# Mutational analysis of a minibinder designed against LutR

The target was the HTH-type transcriptional regulator LutR from Actinomycetes.

Target sequence: MAQQPDVAKRANLSNDLARAIVRLVNDRGLQPGDPLDSMKVLAARFEVAVPTMREAMRRLEGLGVLEFRHGSGVYVGANSGRRVLANPLSPRPDSDQLVELLEARRQIEPQLAMLAAQVREPVAMTWMEEALERSRRLVAERDEALWLSNLDFHRAVAAAGGNGVLAEVLDSIVLVHGEEQKEILRLHGDAVDDYAEHARIGAAVRDGDPELAREAAYTHLDHVVEVIRARIG

Starting minibinder: MTTKEVFDIYYDVVYENYGAKAAKRAKYRYREDGFSRPLYYFLRGIYKLYKESKDEEEFKKKLLPFLDENPEFFLDDDDDDDR

This is the structural model for those sequences.
Amino acid sequence: MAQQPDVAKRANLSNDLARAIVRLVNDRGLQPGDPLDSMKVLAARFEVAVPTMREAMRRLEGLGVLEFRHGSGVYVGANSGRRVLANPLSPRPDSDQLVELLEARRQIEPQLAMLAAQVREPVAMTWMEEALERSRRLVAERDEALWLSNLDFHRAVAAAGGNGVLAEVLDSIVLVHGEEQKEILRLHGDAVDDYAEHARIGAAVRDGDPELAREAAYTHLDHVVEVIRARIG
Amino acid sequence: MTTKEVFDIYYDVVYENYGAKAAKRAKYRYREDGFSRPLYYFLRGIYKLYKESKDEEEFKKKLLPFLDENPEFFLDDDDDDDR
Repeated sequence: MAQQPDVAKRANLSNDLARAIVRLVNDRGLQPGDPLDSMKVLAARFEVAVPTMREAMRRLEGLGVLEFRHGSGVYVGANSGRRVLANPLSPRPDSDQLVELLEARRQIEPQLAMLAAQVREPVAMTWMEEALERSRRLVAERDEALWLSNLDFHRAVAAAGGNGVLAEVLDSIVLVHGEEQKEILRLHGDAVDDYAEHARIGAAVRDGDPELAREAAYTHLDHVVEVIRARIG
Repeated sequence: MTTKEVFDIYYDVVYENYGAKAAKRAKYRYREDGFSRPLYYFLRGIYKLYKESKDEEEFKKKLLPFLDENPEFFLDDDDDDDR
């Protein structure tokens, strides 16, 4: 079956593929650390192009369900049996779920931004700046890929705090709920203003101002909640 | 040394020991494939080697064995799935 080009169909295929991979892991009784077939073999098995399979597997890697290791292998990750924070099999987002996701992020991300400004882990700071620059370009170009660079920004901020467990918490929210994050950006509709808010967070983190970083992140998410509620309501 | 300068050395070491295609992949991996947690920890490992080294010569000495142990981040042949 040919891959559907529109965004909704590509998202459904990616979710279906992630679900099928998880089922394969479970059906084979694989445990964390066990090897899985190569990406090429899996792409052939599921009759998808290798780039399509990579996208699905990258989502599972972000959740810790899969792990890519030295020597070109794919392995079952430590989180393969976890179901606490994420549901990669979620159907289409509904309006209440969008607001709940934003409210969760509003409770978590300000503290992550504060920690990022305190620690400024150097590798994650480079990542943050590149994601922010990419978002700037994509806004100017009105490119549909903007939601991905926005997610990378938030993930980089979380990583900049230097606490891998907290970064994984954020990953579980934004990567598993990627369709919801994309819909939030679409409903928001003001990419220029949204970028300006991200830039303020980035600047506070860059300047090492933890209170300003926390406040900027909270204000941003509070504003997004307000906008989304107005659009839904 | 800035984080950019540290990674420029990484790219140069890859170029010198693995060739131009590998160096290009090392430099643009984030842009091409997006972020992954293994890539993040690999890059942190490189930065840690820099921080533990007294000068650039010592850093390069430590870096090469580290790259030999982690070729999937810059070698074409280690990623059957990218072809």

All structures and mutational effects were obtained by computation, not by experiment.

## 1. Mutation F66Y

The first round introduced F66Y into binder helix 4, where F66 had no stable contact with the target. Versus the parent sequence (the best design so far), F66Y was predicted to bind about equally well and was not retained. Y66 also stayed off the interface, so its added hydroxyl presumably found no target partner.

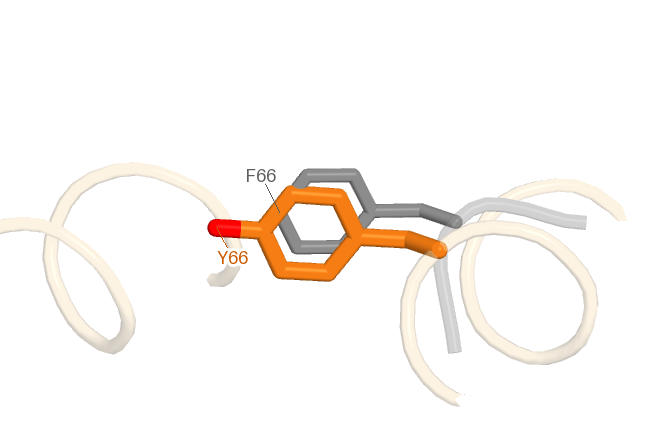
F66Y, with the old side chain in gray and the new in orange; target residues, blue in the close-ups, are too distant to appear here. Dashes in these pictures mark polar contacts in a single prediction; the text goes by what most predictions agree on, which may be fewer bonds.

## 2. Mutations S36D and E72K

Both mutations fell in binder loops, where S36 grazed target E61 and E72 lay against target R69 and H70. The variant behaved in the model as a binder equivalent to the parent sequence and was set aside. In an altered pose, D36 brushed target W127, and K72 brushed target Q31, P32 and D34. That the charge reversal was tolerated suggested that E72's contacts contributed little.

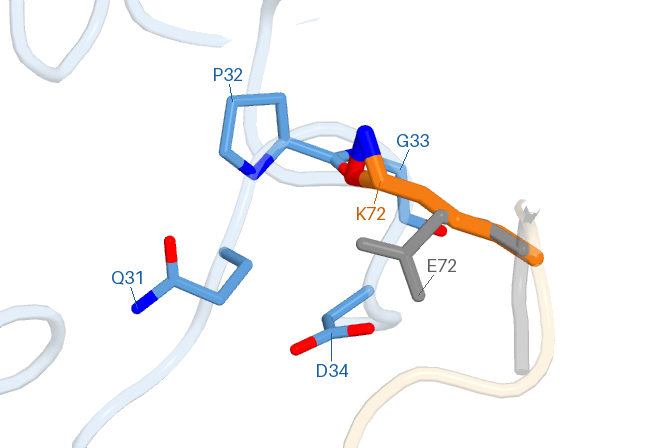
E72K beside target Q31, P32, G33 and D34, with the old binder superposed on the new pose.

## 3. Mutation T3V

T3, in binder helix 1, only skimmed target P122 and T126. The predicted binding verdict for T3V was an improvement, and the variant became the parent sequence. The binder resettled, with V3 nestled against target P122, V123 and T126 and binder R37 reaching target A167. Exchanging a hydroxyl for a methyl group probably suited this largely nonpolar patch.

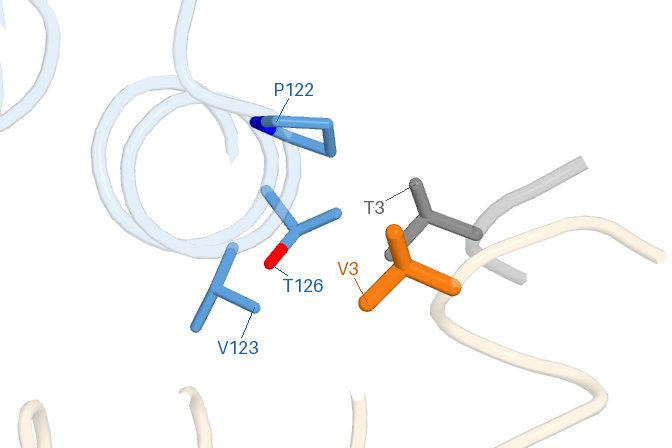
T3V with target P122, V123 and T126.

## 4. Mutation E32Y

E32, in binder helix 2, had no lasting target contact. When E32Y was introduced, predicted binding stayed about the same, and the parent sequence was kept. Although the pose changed, the aromatic ring found no surface to settle on.

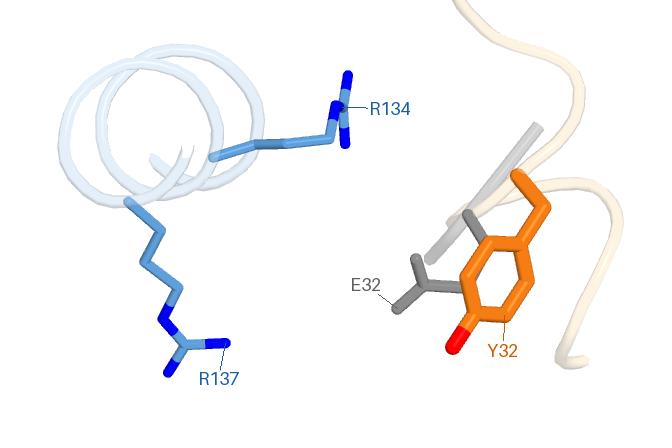
E32Y near target R134 and R137.

## 5. Mutations E72M and F73L

Neither E72 nor F73, neighbours in a binder loop, engaged the target consistently in the parent sequence. With E72M and F73L, the computed affinity fell, and the pair was discarded. The new residues were equally detached. The binder moved and its V3 lost target V123, but the contacts did not reveal why.

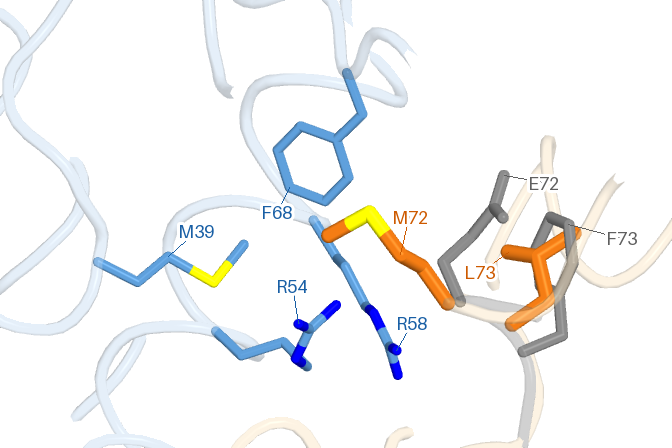
E72M and F73L with target M39, R54, R58 and F68, the old binder superposed on the new pose.

## 6. Mutations Y40R and F73W

Y40, in binder helix 3, hydrogen-bonded to target E121 and rested against it and V123, A124, W127 and A159, whereas F73 was unengaged. The model indicated that Y40R with F73W weakened binding, so neither was kept. In the rearranged complex, R40 retained only target W127 and formed a salt bridge with target D171, close to the like-charged R155. W73 met target A49 and P51. These gains probably could not replace the tyrosine's fit, although neither mutation was tested alone.

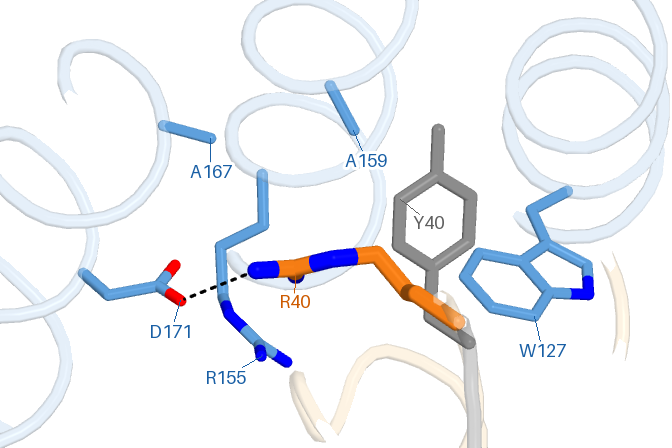
Y40R among target W127, R155, A159, A167 and D171, with the old binder superposed on the new pose.

## 7. Mutations F35W and R37G

Binder loop residue F35 sat among target W127, D152, R155, A156 and A159, with backbone hydrogen bonds to D152 and R155. R37, in binder helix 3, contacted target A167 and E168 and formed a salt bridge with D171. Versus the parent sequence, F35W with R37G was predicted to bind worse and was dropped. W35 preserved the backbone bonds but lost target A156 and A159, while glycine could not form the salt bridge. A poorly fitting larger ring, the missing charge, or both may have been responsible.

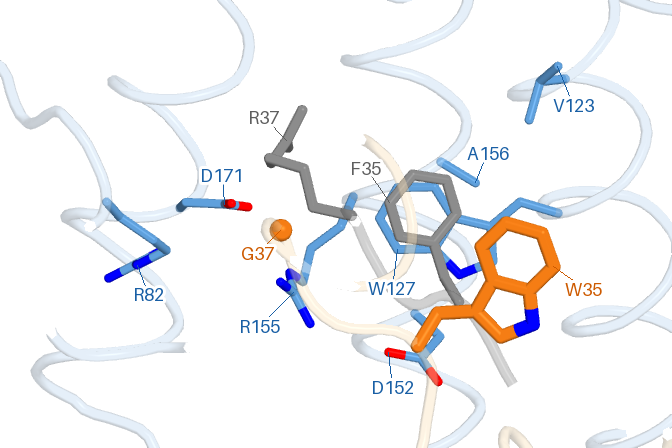
F35W and R37G with target residues including W127, D152, R155 and D171.

## 8. Mutations K4R and Y30F

K4, in binder helix 1, had no persistent partner, and Y30, in helix 2, lightly touched target T126, W127 and E130. The variant behaved computationally as an improved binder and became the parent sequence. In the adjusted pose, R4 lay along target T126 and formed a salt bridge with E130, while F30 sat firmly against the residues the tyrosine had skimmed. Arginine's reach and the removal of a hydroxyl that is costly to bury could each have helped.

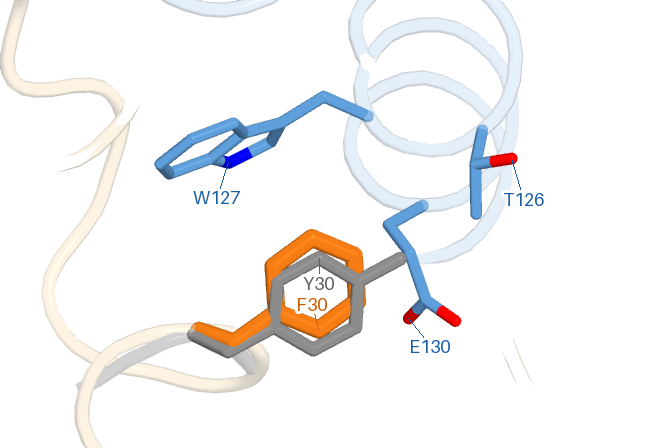
Y30F against target T126, W127 and E130, with the old binder superposed on the new pose.

## 9. Mutations R4A and L75R

Binder R4 contacted target T126 and paired with E130, while loop residue L75 had no regular partner. The predicted verdict for R4A with L75R was worsened binding, and the parent sequence stood. The pose moved, and neither new residue held the target. Loss of the salt bridge was the likeliest cause, though an effect of L75R could not be excluded.

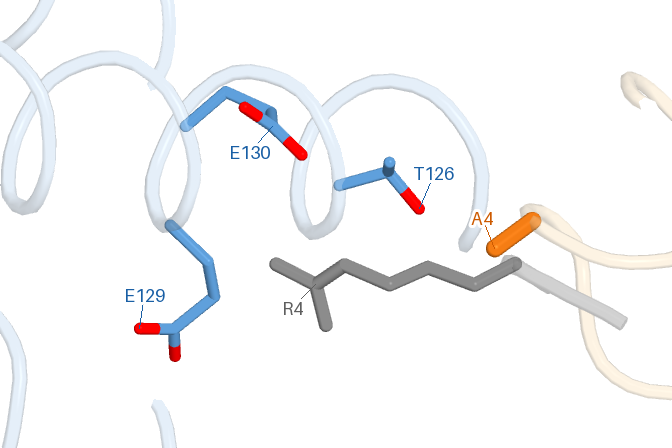
R4A near target T126, E129 and E130.

## 10. Mutations F35N and P38A

Binder F35 occupied its site between target W127 and A156, while P38, in helix 3, made no sustained contact. When F35N and P38A were introduced, modelled binding weakened, and both were rejected. N35 kept the backbone bonds, but its side chain rested only on target W127, and neighbouring binder residues lost contacts. Together with round 7, this suggested that the site preferred phenylalanine's size and nonpolar character, although both rounds included a second mutation.

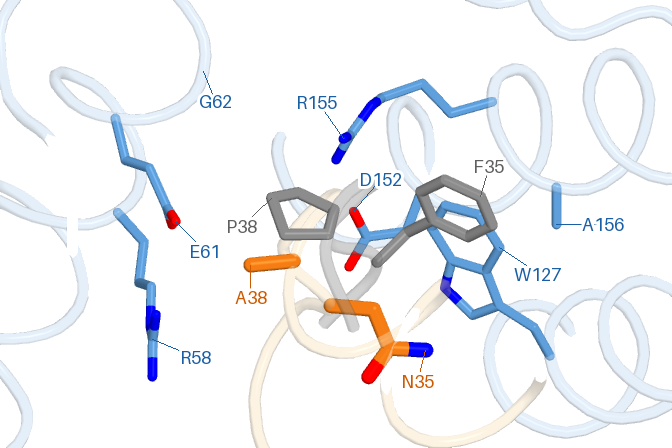
F35N and P38A with target residues including W127, D152, R155 and A156.

## 11. Mutations R31K, I46V, F66Y and E72Q

R31, in binder helix 2, formed a salt bridge with target E130 and a backbone hydrogen bond to target R134. Binder I46, F66 and E72 were unengaged. With these four mutations, the predicted affinity rose, and all entered the parent sequence. K31 reproduced the arginine's interactions and the others remained off the interface, so the contacts did not explain the gain.

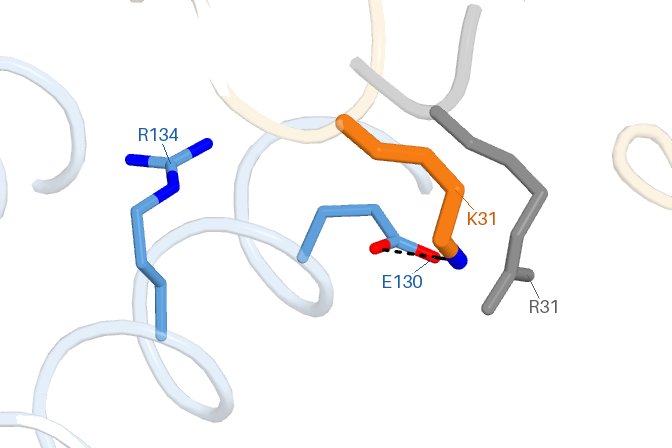
R31K with target E130 and R134.

## 12. Mutations K31V, E32R, Y40A and D77E

Binder K31 paired with target E130, E32 grazed target R134 and R137, and Y40 spanned the patch around target E121 and V123. D77, in binder helix 5, was free. The calculations indicated that this set greatly weakened binding, and it was discarded. V31 lost the salt bridge, R32 had no partner and A40 kept only target W127. The binder shifted, bringing E77 to target S72 but pulling V3 and R4 off target T126. Removing both a charge pair and a well-seated ring probably accounted for much of the loss.

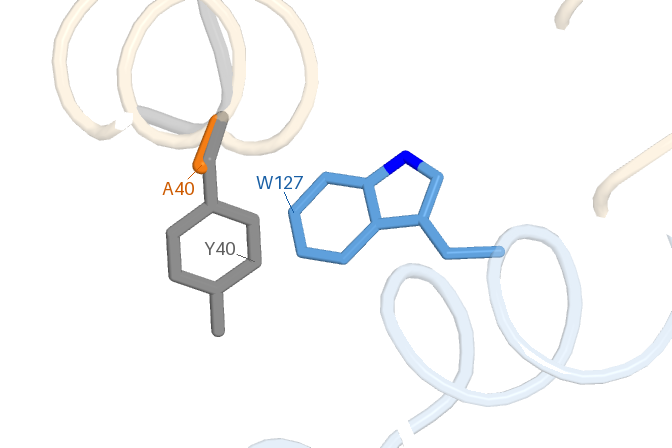
Y40A beside target W127, with the old binder superposed on the new pose.

## 13. Mutations R4Q, K31N, S36I and R37H

Binder R4 and K31 formed salt bridges with target E130, as did R37 with target D171, while S36 brushed target W127. Versus the parent sequence, the variant was predicted to bind far worse and was not adopted. Q4 and I36 made only glancing contact, N31 kept just its backbone bond, and H37 offered target D171 a hydrogen bond instead of a charge pair. The collective loss of positive charge facing these acidic residues was the probable cause.

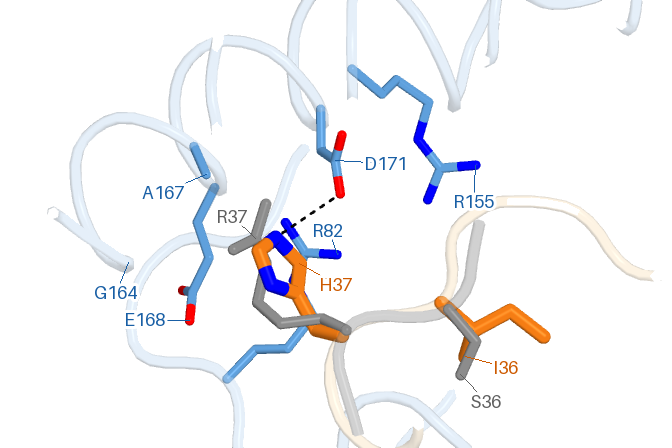
R37H and S36I with target residues including R155, A167, E168 and D171, the old binder superposed on the new pose.

## 14. Mutations Y50A and D82L

Y50, in binder helix 3, and D82, near the C-terminus, both lacked stable target contacts. The variant behaved in the model much like the parent sequence, which was kept. A50 and L82 likewise stayed clear of the target, which probably explained the tolerance.

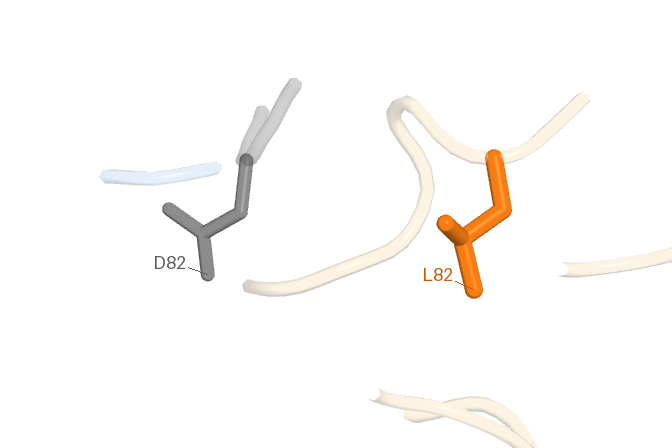
D82L, with no target residue near enough to be drawn.

## 15. Mutation D80L

D80, in binder helix 5, did not engage the target. The predicted binding verdict for D80L was steady, and the mutation was not carried forward. In a changed pose, L80 grazed target H70, apparently too lightly to matter.

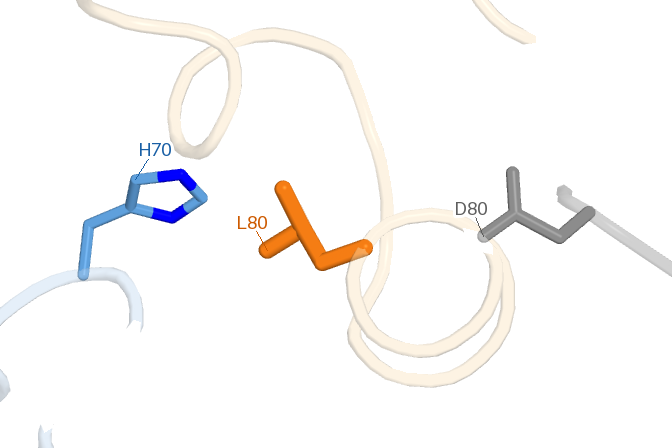
D80L near target H70, with the old binder superposed on the new pose.

## 16. Mutation D81E

D81, also in binder helix 5, had no settled partner. When D81E was introduced, computed binding stayed about the same, and the parent sequence remained. The longer E81 formed a salt bridge with target K40, but this peripheral pair may have been too solvent-exposed to add much.

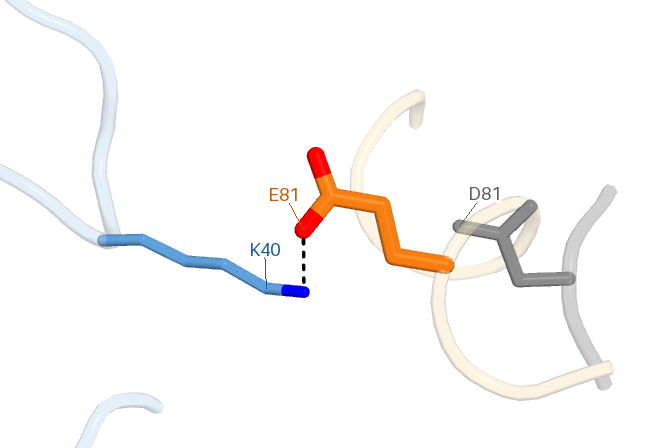
D81E with target K40.

## The final design and the preferences of the target

The best design came from round 11 and carried T3V, K4R, Y30F, R31K, I46V, F66Y and E72Q. It was predicted to bind far better than the starting design, through a confidently modelled interface.

Final sequence: MTVREVFDIYYDVVYENYGAKAAKRAKYRFKEDGFSRPLYYFLRGVYKLYKESKDEEEFKKKLLPYLDENPQFFLDDDDDDDR

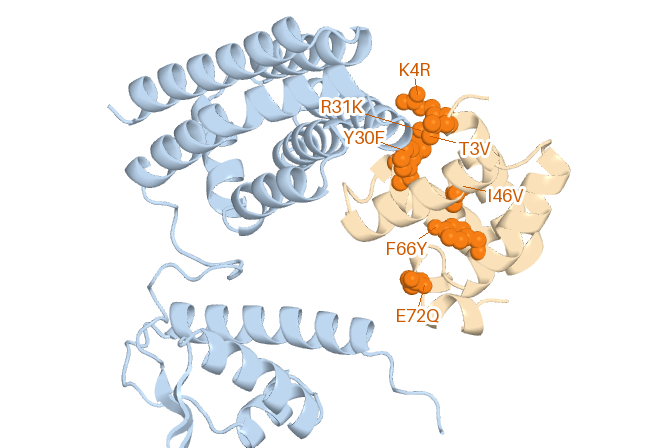
The final complex, with the target in pale blue, the binder in pale orange and side chains differing from the start as orange spheres.

The predictions favored nonpolar coverage of target P122, V123, T126 and W127. Valine at binder position 3 gave the only gain traced to a single mutation, and F7, F30, L39, L43, R44 and Y47 also lined this surface. Phenylalanine appeared to suit position 35, reaching target A156, and tyrosine position 40, where it combined a nonpolar fit with a hydrogen bond to target E121.

Around this core, the predictions favored long, positively charged side chains: R4 and K31 facing target E130, and R37 facing target D171. Variants that removed these charges or replaced F35 or Y40 all fared worse in the model, though always with several mutations at once, so such changes appeared best avoided. New contacts from the binder's acidic C-terminal end offered no predicted advantage.